An aspartate near the start of a helix sat in the middle of the binding site on this target, an Asp/Glu/hydantoin racemase from Rhodobacterales. Around it, leucines and isoleucines mingled with glutamates, beside a loop carrying aromatic side chains.

The target sequence: MNQPNQKQVRIGMLTPSSNTVVEPWCFKIVDSFENTSVHFGRVEVLWIDDKEASFSQFYDENMLRGFELLSHVKPTVIGWNGTSASWLGIDQDRILVKEITRRTGYPAVTSTLSIIEALRALKIKKIGLVTPYVNSIQERIINNFSLEKLDCISERHFNLTDNFSFGEVSEDRIESAAEEVVADGAEAVIILCTNLAGAGIAARLEDKTGVPILDSVVLTVWGALRTAGISTSSLEKWSPAISNIL

The starting binder, a nanobody (VHH): EVQLVESGGGLVQPGGSLRLSCAASGFTSLFYPMAWFRQAPGKEREGVSGIVVVVGTTYYADSVKGRFTISSDNAKNTVYLQMNSLRPEDTAVYYCAREIGVNLPQLFKSEMAYWGKGTLVTVSS

Folding the sequences together gives this model.
Amino acid sequence: MNQPNQKQVRIGMLTPSSNTVVEPWCFKIVDSFENTSVHFGRVEVLWIDDKEASFSQFYDENMLRGFELLSHVKPTVIGWNGTSASWLGIDQDRILVKEITRRTGYPAVTSTLSIIEALRALKIKKIGLVTPYVNSIQERIINNFSLEKLDCISERHFNLTDNFSFGEVSEDRIESAAEEVVADGAEAVIILCTNLAGAGIAARLEDKTGVPILDSVVLTVWGALRTAGISTSSLEKWSPAISNIL
Amino acid sequence: EVQLVESGGGLVQPGGSLRLSCAASGFTSLFYPMAWFRQAPGKEREGVSGIVVVVGTTYYADSVKGRFTISSDNAKNTVYLQMNSLRPEDTAVYYCAREIGVNLPQLFKSEMAYWGKGTLVTVSS
């Protein structure tokens, strides 16, 4: 039994309701960090397409209530386990993290902002994308990253809309798509969805190719740990590239 | 159904005041940019003022700064433009508009996703 006098790091994570990937992999990733735990809330997210009803699943009062409930565990940091700002505008998440802190008093991170922070720390501007989404969402993502001076030079997307189905995409399909994007010359590949199960293959593919393979679940945990002031060097087995970011 | 409905336009003398309203419906997002644009006869449509609802950050074109005030009543899903010290050059059709998502540097530079039908403001003796 751990001694109660050690600094306890609690990460509060809001997760899309139909996501099946975040929780199992977050537990595996955090297991190597002493006195660190993750705590989950859910917000209704069922499908992703380019219609207003789909966009309206995000950034509403239900979502903010989810962060308020997570605040009850007195977390060190609160995270949004979603990449929705990538198609709804990166500033959505910049506003979200400020509003989470205003309502709860705790610092906040998101998947999208953590990925962008890592890319900038690695000085990467030519990116590749692997996503589950339909073409119209992919085009919005490419455009929004270009506004952040991140040039998407290659991409693959699986043309799915049912969020649950994103978690059913096999590791082999994710890896094959990422390899094609590497072959097209990307300086990093982003597996841009927390319901794509990329955490299990990312580090091996990075070792094989010499190209950073940035999984959204791994990067969200990385962003949370950095914000909490915890060294992220222990993330080497999940992402060698980000484990070296000071 | 997504709708933006403007009201409050009319005829006013120079130096007068008007308050425009834009009632929004069919939106649930908390952090959305709303903007007023105007188009005078023979001119291109131009941005007048903007607000990111809930957050409260505001923007003003230089030509209206200090005279116009944008505000919101989130309980009514309504954005207001208080126009004071009106001048003949403020004569235009005023449009309420909203973007999908938040890209702050692009607020007045990109085509907005949703537009109202406009309300006419005439400033004349």

All structures here were generated by a model, and the effects on binding were predicted from them, not measured. Residues are numbered sequentially along each chain, not by an antibody scheme.

That aspartate, D91, hydrogen-bonded to the backbone of the binder's CDR3 loop, which also reached target E52, F55, N144 and L147. CDR1 lay against a patch that included target Y59, L64 and L96, while CDR2 touched target I95.

## Mutant 1: V102A

V102A, in CDR3, lowered the predicted affinity. The valine had made backbone-to-backbone hydrogen bonds with target L88 and D91 while packing against D91, Q92 and I95. With alanine, the binder could not be placed reliably. Alanine offers the same backbone groups, so the valine's extra methyl groups probably helped seat the loop in this sequence. The starting design remained the parent sequence.

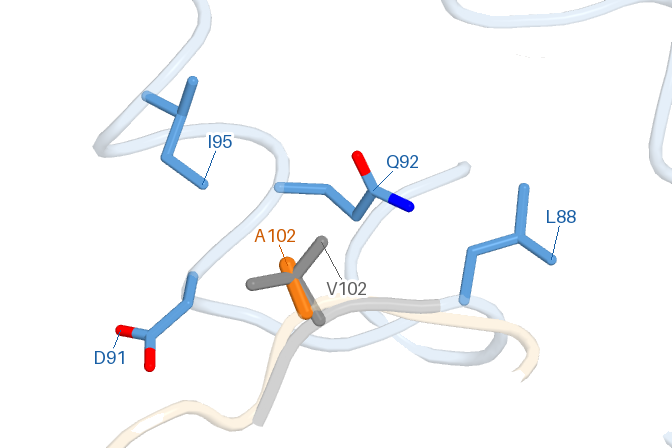
V102A, with the old side chain in gray, the new one in orange, and target L88, D91, Q92 and I95 in blue. Dashes in these pictures mark polar contacts in a single prediction; some don't hold up in repeat predictions, and the text doesn't count them.

## Mutant 2: L30I

The CDR1 substitution L30I was predicted to destabilize the complex. Leucine had rested against target D60, E61 and L64, with its backbone hydrogen-bonded to that of Y59. Isoleucine preserved all of this except the contact with E61. It branches closer to the backbone than leucine, and that shape may have fitted this surface less well. Leucine stayed.

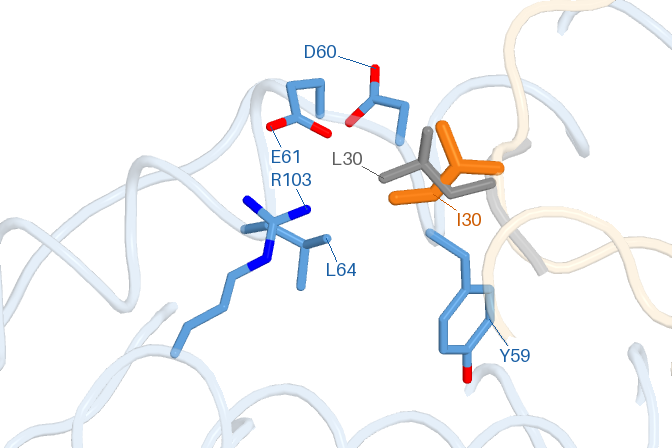
L30I beside target Y59, D60, E61 and L64.

## Mutant 3: F31R

F31R was predicted to be strongly deleterious. The CDR1 phenylalanine had nestled among target Y59, L64, I95, L96 and E99, whereas the arginine mutant had no dependable binding geometry. Apart from the glutamate, that patch is largely nonpolar, and it probably suited an aromatic ring much better than a flexible, charged side chain. The substitution was dropped.

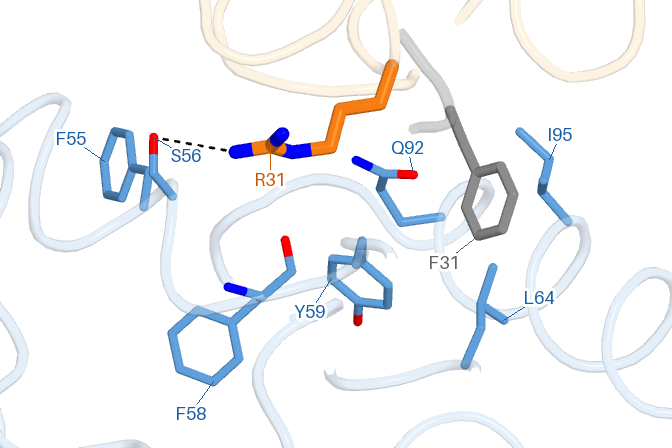
F31R among target residues including F58, Y59, L64, Q92 and I95.

## Mutant 4: V102A+L107I

Predicted affinity was lower for V102A+L107I. The alanine only grazed target L88, without the valine's backbone hydrogen bonds or its packing on D91, Q92 and I95. Binder position 107 made no lasting target contact as leucine or isoleucine, and a new contact between binder V52 and target I95 was evidently too little to compensate. V102A alone had already been unfavorable, so the role of L107I was unclear. Neither was carried forward.

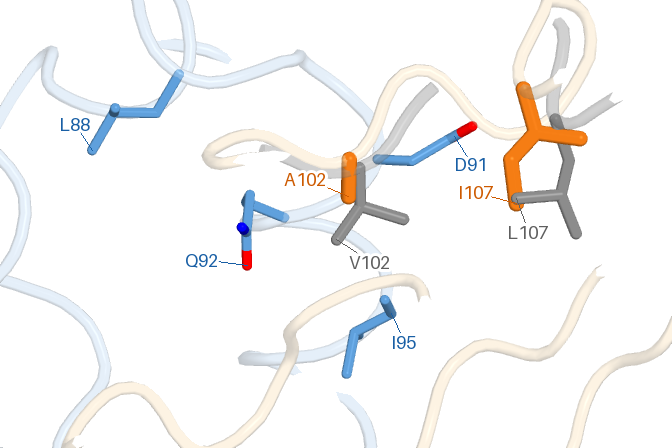
V102A+L107I, shown with target L88, D91, Q92 and I95.

## Mutant 5: V53T

V53T, in CDR2, raised the predicted affinity. Neither valine nor threonine touched the target consistently, so the contacts did not explain the gain. Exchanging a methyl group for a hydroxyl keeps nearly the same shape while adding polarity, which might have altered the loop's solvation or conformation. This mutant became the parent sequence.

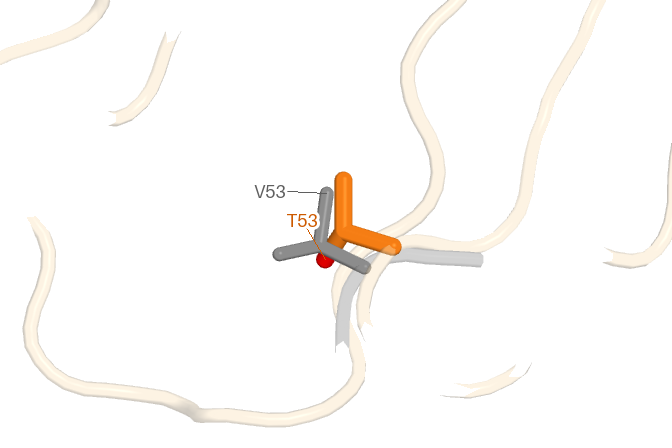
V53T, with no target residue near enough to be drawn.

## Mutant 6: S29F+V102A

Together, S29F+V102A were predicted to stabilize the complex. This time alanine retained the backbone hydrogen bonds to target L88 and D91 and the packing against D91 and Q92. It gave up the contact with I95, but its backbone gained a hydrogen bond to Q92.

In CDR1, serine had brushed target Y59 and Q92, while phenylalanine found no regular partner. Its neighbors rearranged, however. Binder T28 traded a hydrogen bond to the backbone of target S56 for one to the backbone of E61. Binder T28 and F31 both gained packing on target D60, as binder L30 let go of D60 and lost its backbone bond to Y59.

A repositioned CDR1 may have changed what fitted at position 102, but neither substitution could take the credit alone, and V53T was now present too. Both entered the parent sequence.

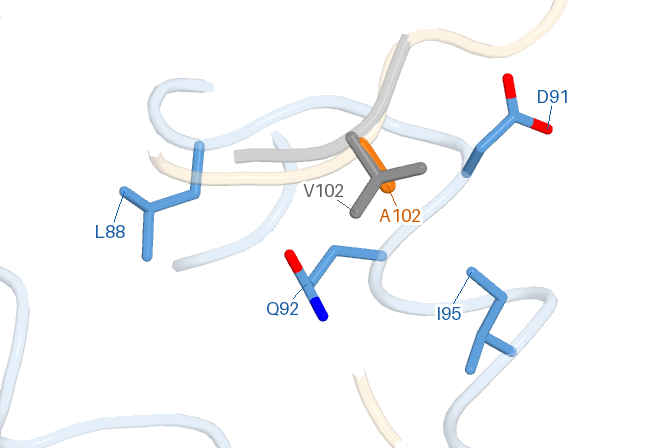
The V102A substitution of S29F+V102A, with target L88, D91, Q92 and I95.

## Mutant 7: A102L

With A102L, predicted affinity was far lower. Alanine had sat against target D91 and Q92, its backbone bonded to both and to L88, and the leucine mutant yielded no trustworthy arrangement of the complex. Backbone hydrogen bonds demand a close approach, which probably left too little room for leucine. Alanine was retained.

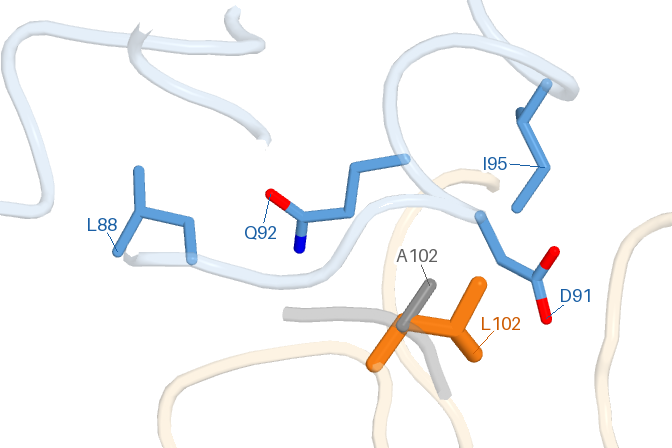
A102L next to target L88, D91, Q92 and I95.

## Mutant 8: Y114L

Y114L, at the end of CDR3, was predicted to destabilize the complex severely. Tyrosine had both leaned on target E52 and hydrogen-bonded to it. With leucine, the binder's placement became uncertain. Leucine is shorter and has no hydroxyl to offer a glutamate, so the loss of reach, hydrogen bonding or ring packing could each have contributed. The parent sequence kept its tyrosine.

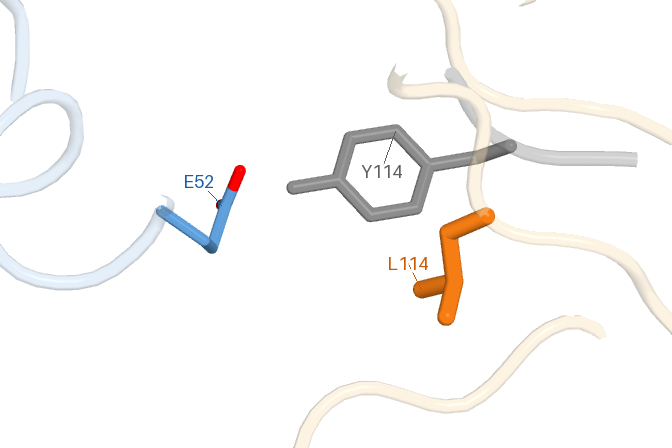
Y114L and target E52.

## Mutant 9: L30I

In the updated parent sequence, L30I was predicted to be beneficial. The surroundings had changed since mutant 2: binder L30 now lay against target E99 instead of D60, E61 and L64. Isoleucine kept that contact, while binder Y32 lost a hydrogen bond to the backbone of target Y59.

These contacts offered no clear reason for the gain, though isoleucine's shape may have suited the rearranged loop. The same substitution had thus given opposite results in different settings, and this time it was carried forward.

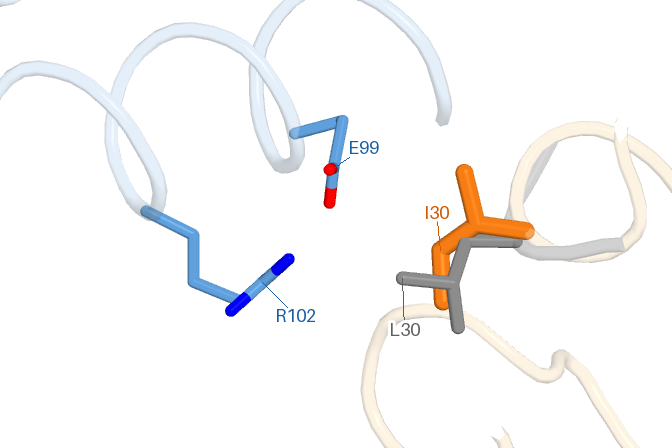
L30I near target E99 and R102.

## Mutant 10: A102V

A102V, which restored the starting residue, sharply lowered the predicted affinity. Valine still packed against target D91 and Q92 and reached I95 again, but it lost the backbone hydrogen bond to D91 while keeping the one to L88. Its extra bulk may have held the loop away from the helix. This single substitution showed that alanine was preferred in the current parent sequence, although valine had been preferred at the start. Alanine stayed.

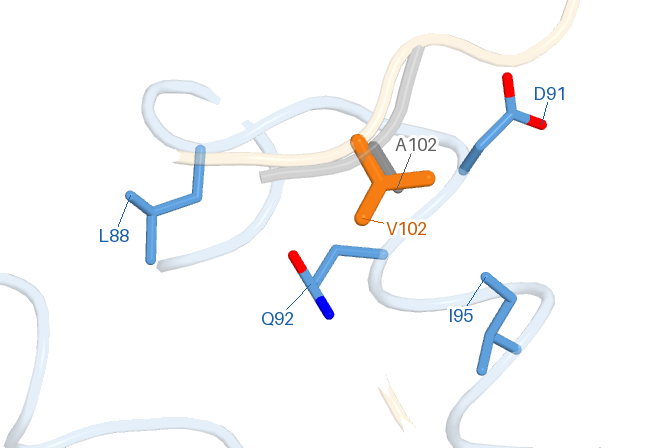
A102V alongside target L88, D91, Q92 and I95.

## Mutant 11: P105V

Predicted affinity was higher with P105V, in CDR3. Proline had only skimmed target D91, whereas valine settled against target L147, and binder N103 regained the hydrogen bond to target N144 seen in the starting design. Valine is a natural nonpolar partner for leucine, and removing proline's backbone constraint may also have let the loop align N103 better. The substitution joined the parent sequence.

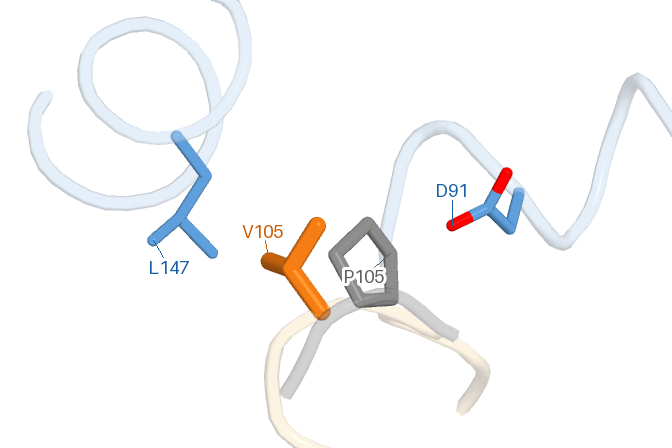
P105V with target D91 and L147.

## Mutant 12: Y32Q

The CDR1 substitution Y32Q was predicted to be highly deleterious. Tyrosine had made only glancing contact with target F58, Y59 and Q92, yet with glutamine no convincing bound structure emerged. Such light contacts did not account for so large an effect. The ring may have supported the binder's own loops in a way that a flexible amide could not. Tyrosine was kept.

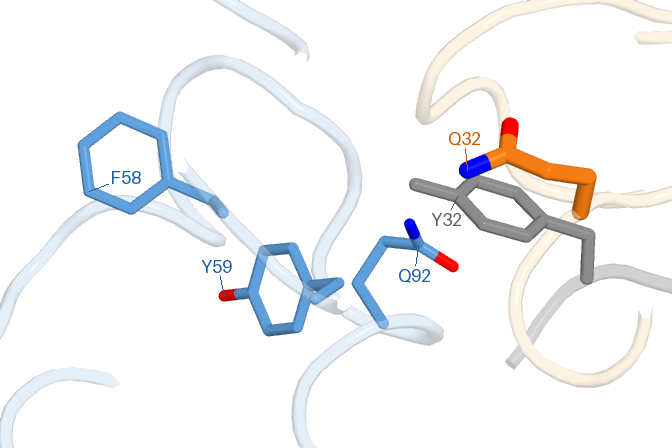
Y32Q near target F58, Y59 and Q92.

## Mutant 13: G101K

G101K, in CDR3, was predicted to destabilize the complex greatly. Glycine had scarcely met target L88 and Q92, while lysine pressed against both and hydrogen-bonded to the backbone of target F58. Binder R98 also gained a salt bridge with target E52, and binder F31 picked up target I95.

Along the same helix, however, binder F31 and V54 lost target E99, and binder P33 lost I95. Fitting a long side chain where there had been none probably shifted the binder at a cost greater than the new contacts repaid. Glycine remained.

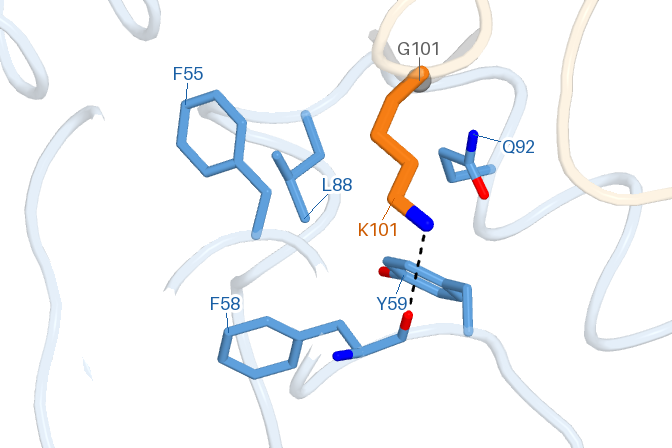
G101K amid target F55, F58, Y59, L88 and Q92.

## Mutant 14: V54Y

V54Y, in CDR2, gave a lower predicted affinity. Tyrosine kept the valine's packing on target I95 and E99, extended it to K98, and hydrogen-bonded to E99 and to the backbones of K98 and E99. Binder F31 and I100 also gained contacts, with target I95 and R140 respectively.

Meanwhile, binder T28 lost its packing on target D60 and E61 and its hydrogen bond to the E61 backbone. The larger ring may have improved its own surroundings by tilting CDR1 away from the target. The parent sequence was unchanged.

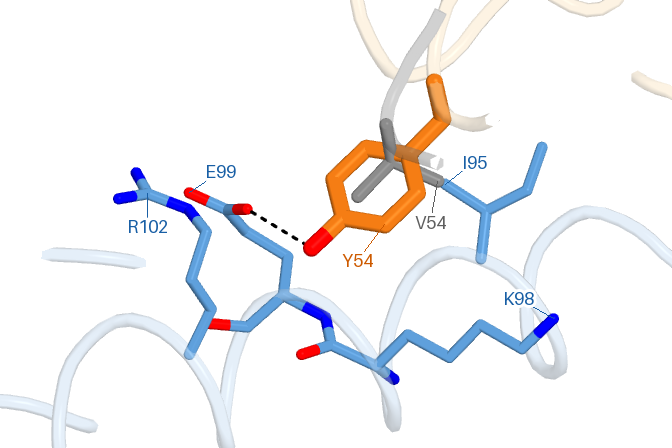
V54Y beside target I95, K98, E99 and R102.

## The resulting design

The best design was mutant 11, which carried S29F+L30I+V53T+V102A+P105V. Its predicted affinity was far higher than that of the starting nanobody, and its interface was modelled with confidence.

Its sequence: EVQLVESGGGLVQPGGSLRLSCAASGFTFIFYPMAWFRQAPGKEREGVSGIVTVVGTTYYADSVKGRFTISSDNAKNTVYLQMNSLRPEDTAVYYCAREIGANLVQLFKSEMAYWGKGTLVTVSS

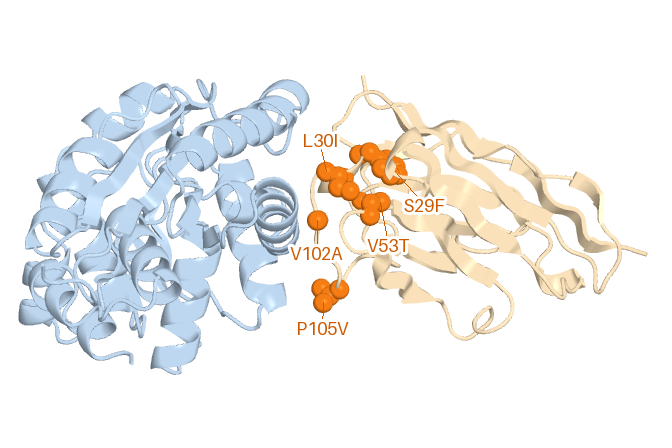
The whole final complex, with the target in pale blue, the binder in pale orange, and side chains that differ from the start as orange spheres.

## What the target wanted from a binder

The predictions favored a CDR3 backbone lying close against target L88, D91 and Q92. In the final setting, that meant glycine at binder position 101 and alanine at 102, although valine had served better at 102 in the starting sequence. Further along the loop, they favored valine at 105 against target L147, with binder N103 bonded to target N144, and tyrosine at 114 to meet target E52.

In CDR1, the predictions favored an aromatic ring at 31 for the patch around target Y59, L64 and L96, tyrosine at 32 despite its light contacts, and isoleucine at 30 once that position faced target E99. Binder T28 held the edge at target D60 and E61, while the compact P33, V52 and V54 covered target I95. Threonine at 53 was predicted to help without steady contact, and phenylalanine at 29 was never tested alone.

They disfavored a positive charge at 31 or 101, added bulk at 54, 101 or 102, and loss of the rings at 31, 32 or 114. Larger side chains that made new local contacts still lowered predicted affinity when established backbone hydrogen bonds or packing were lost along the way.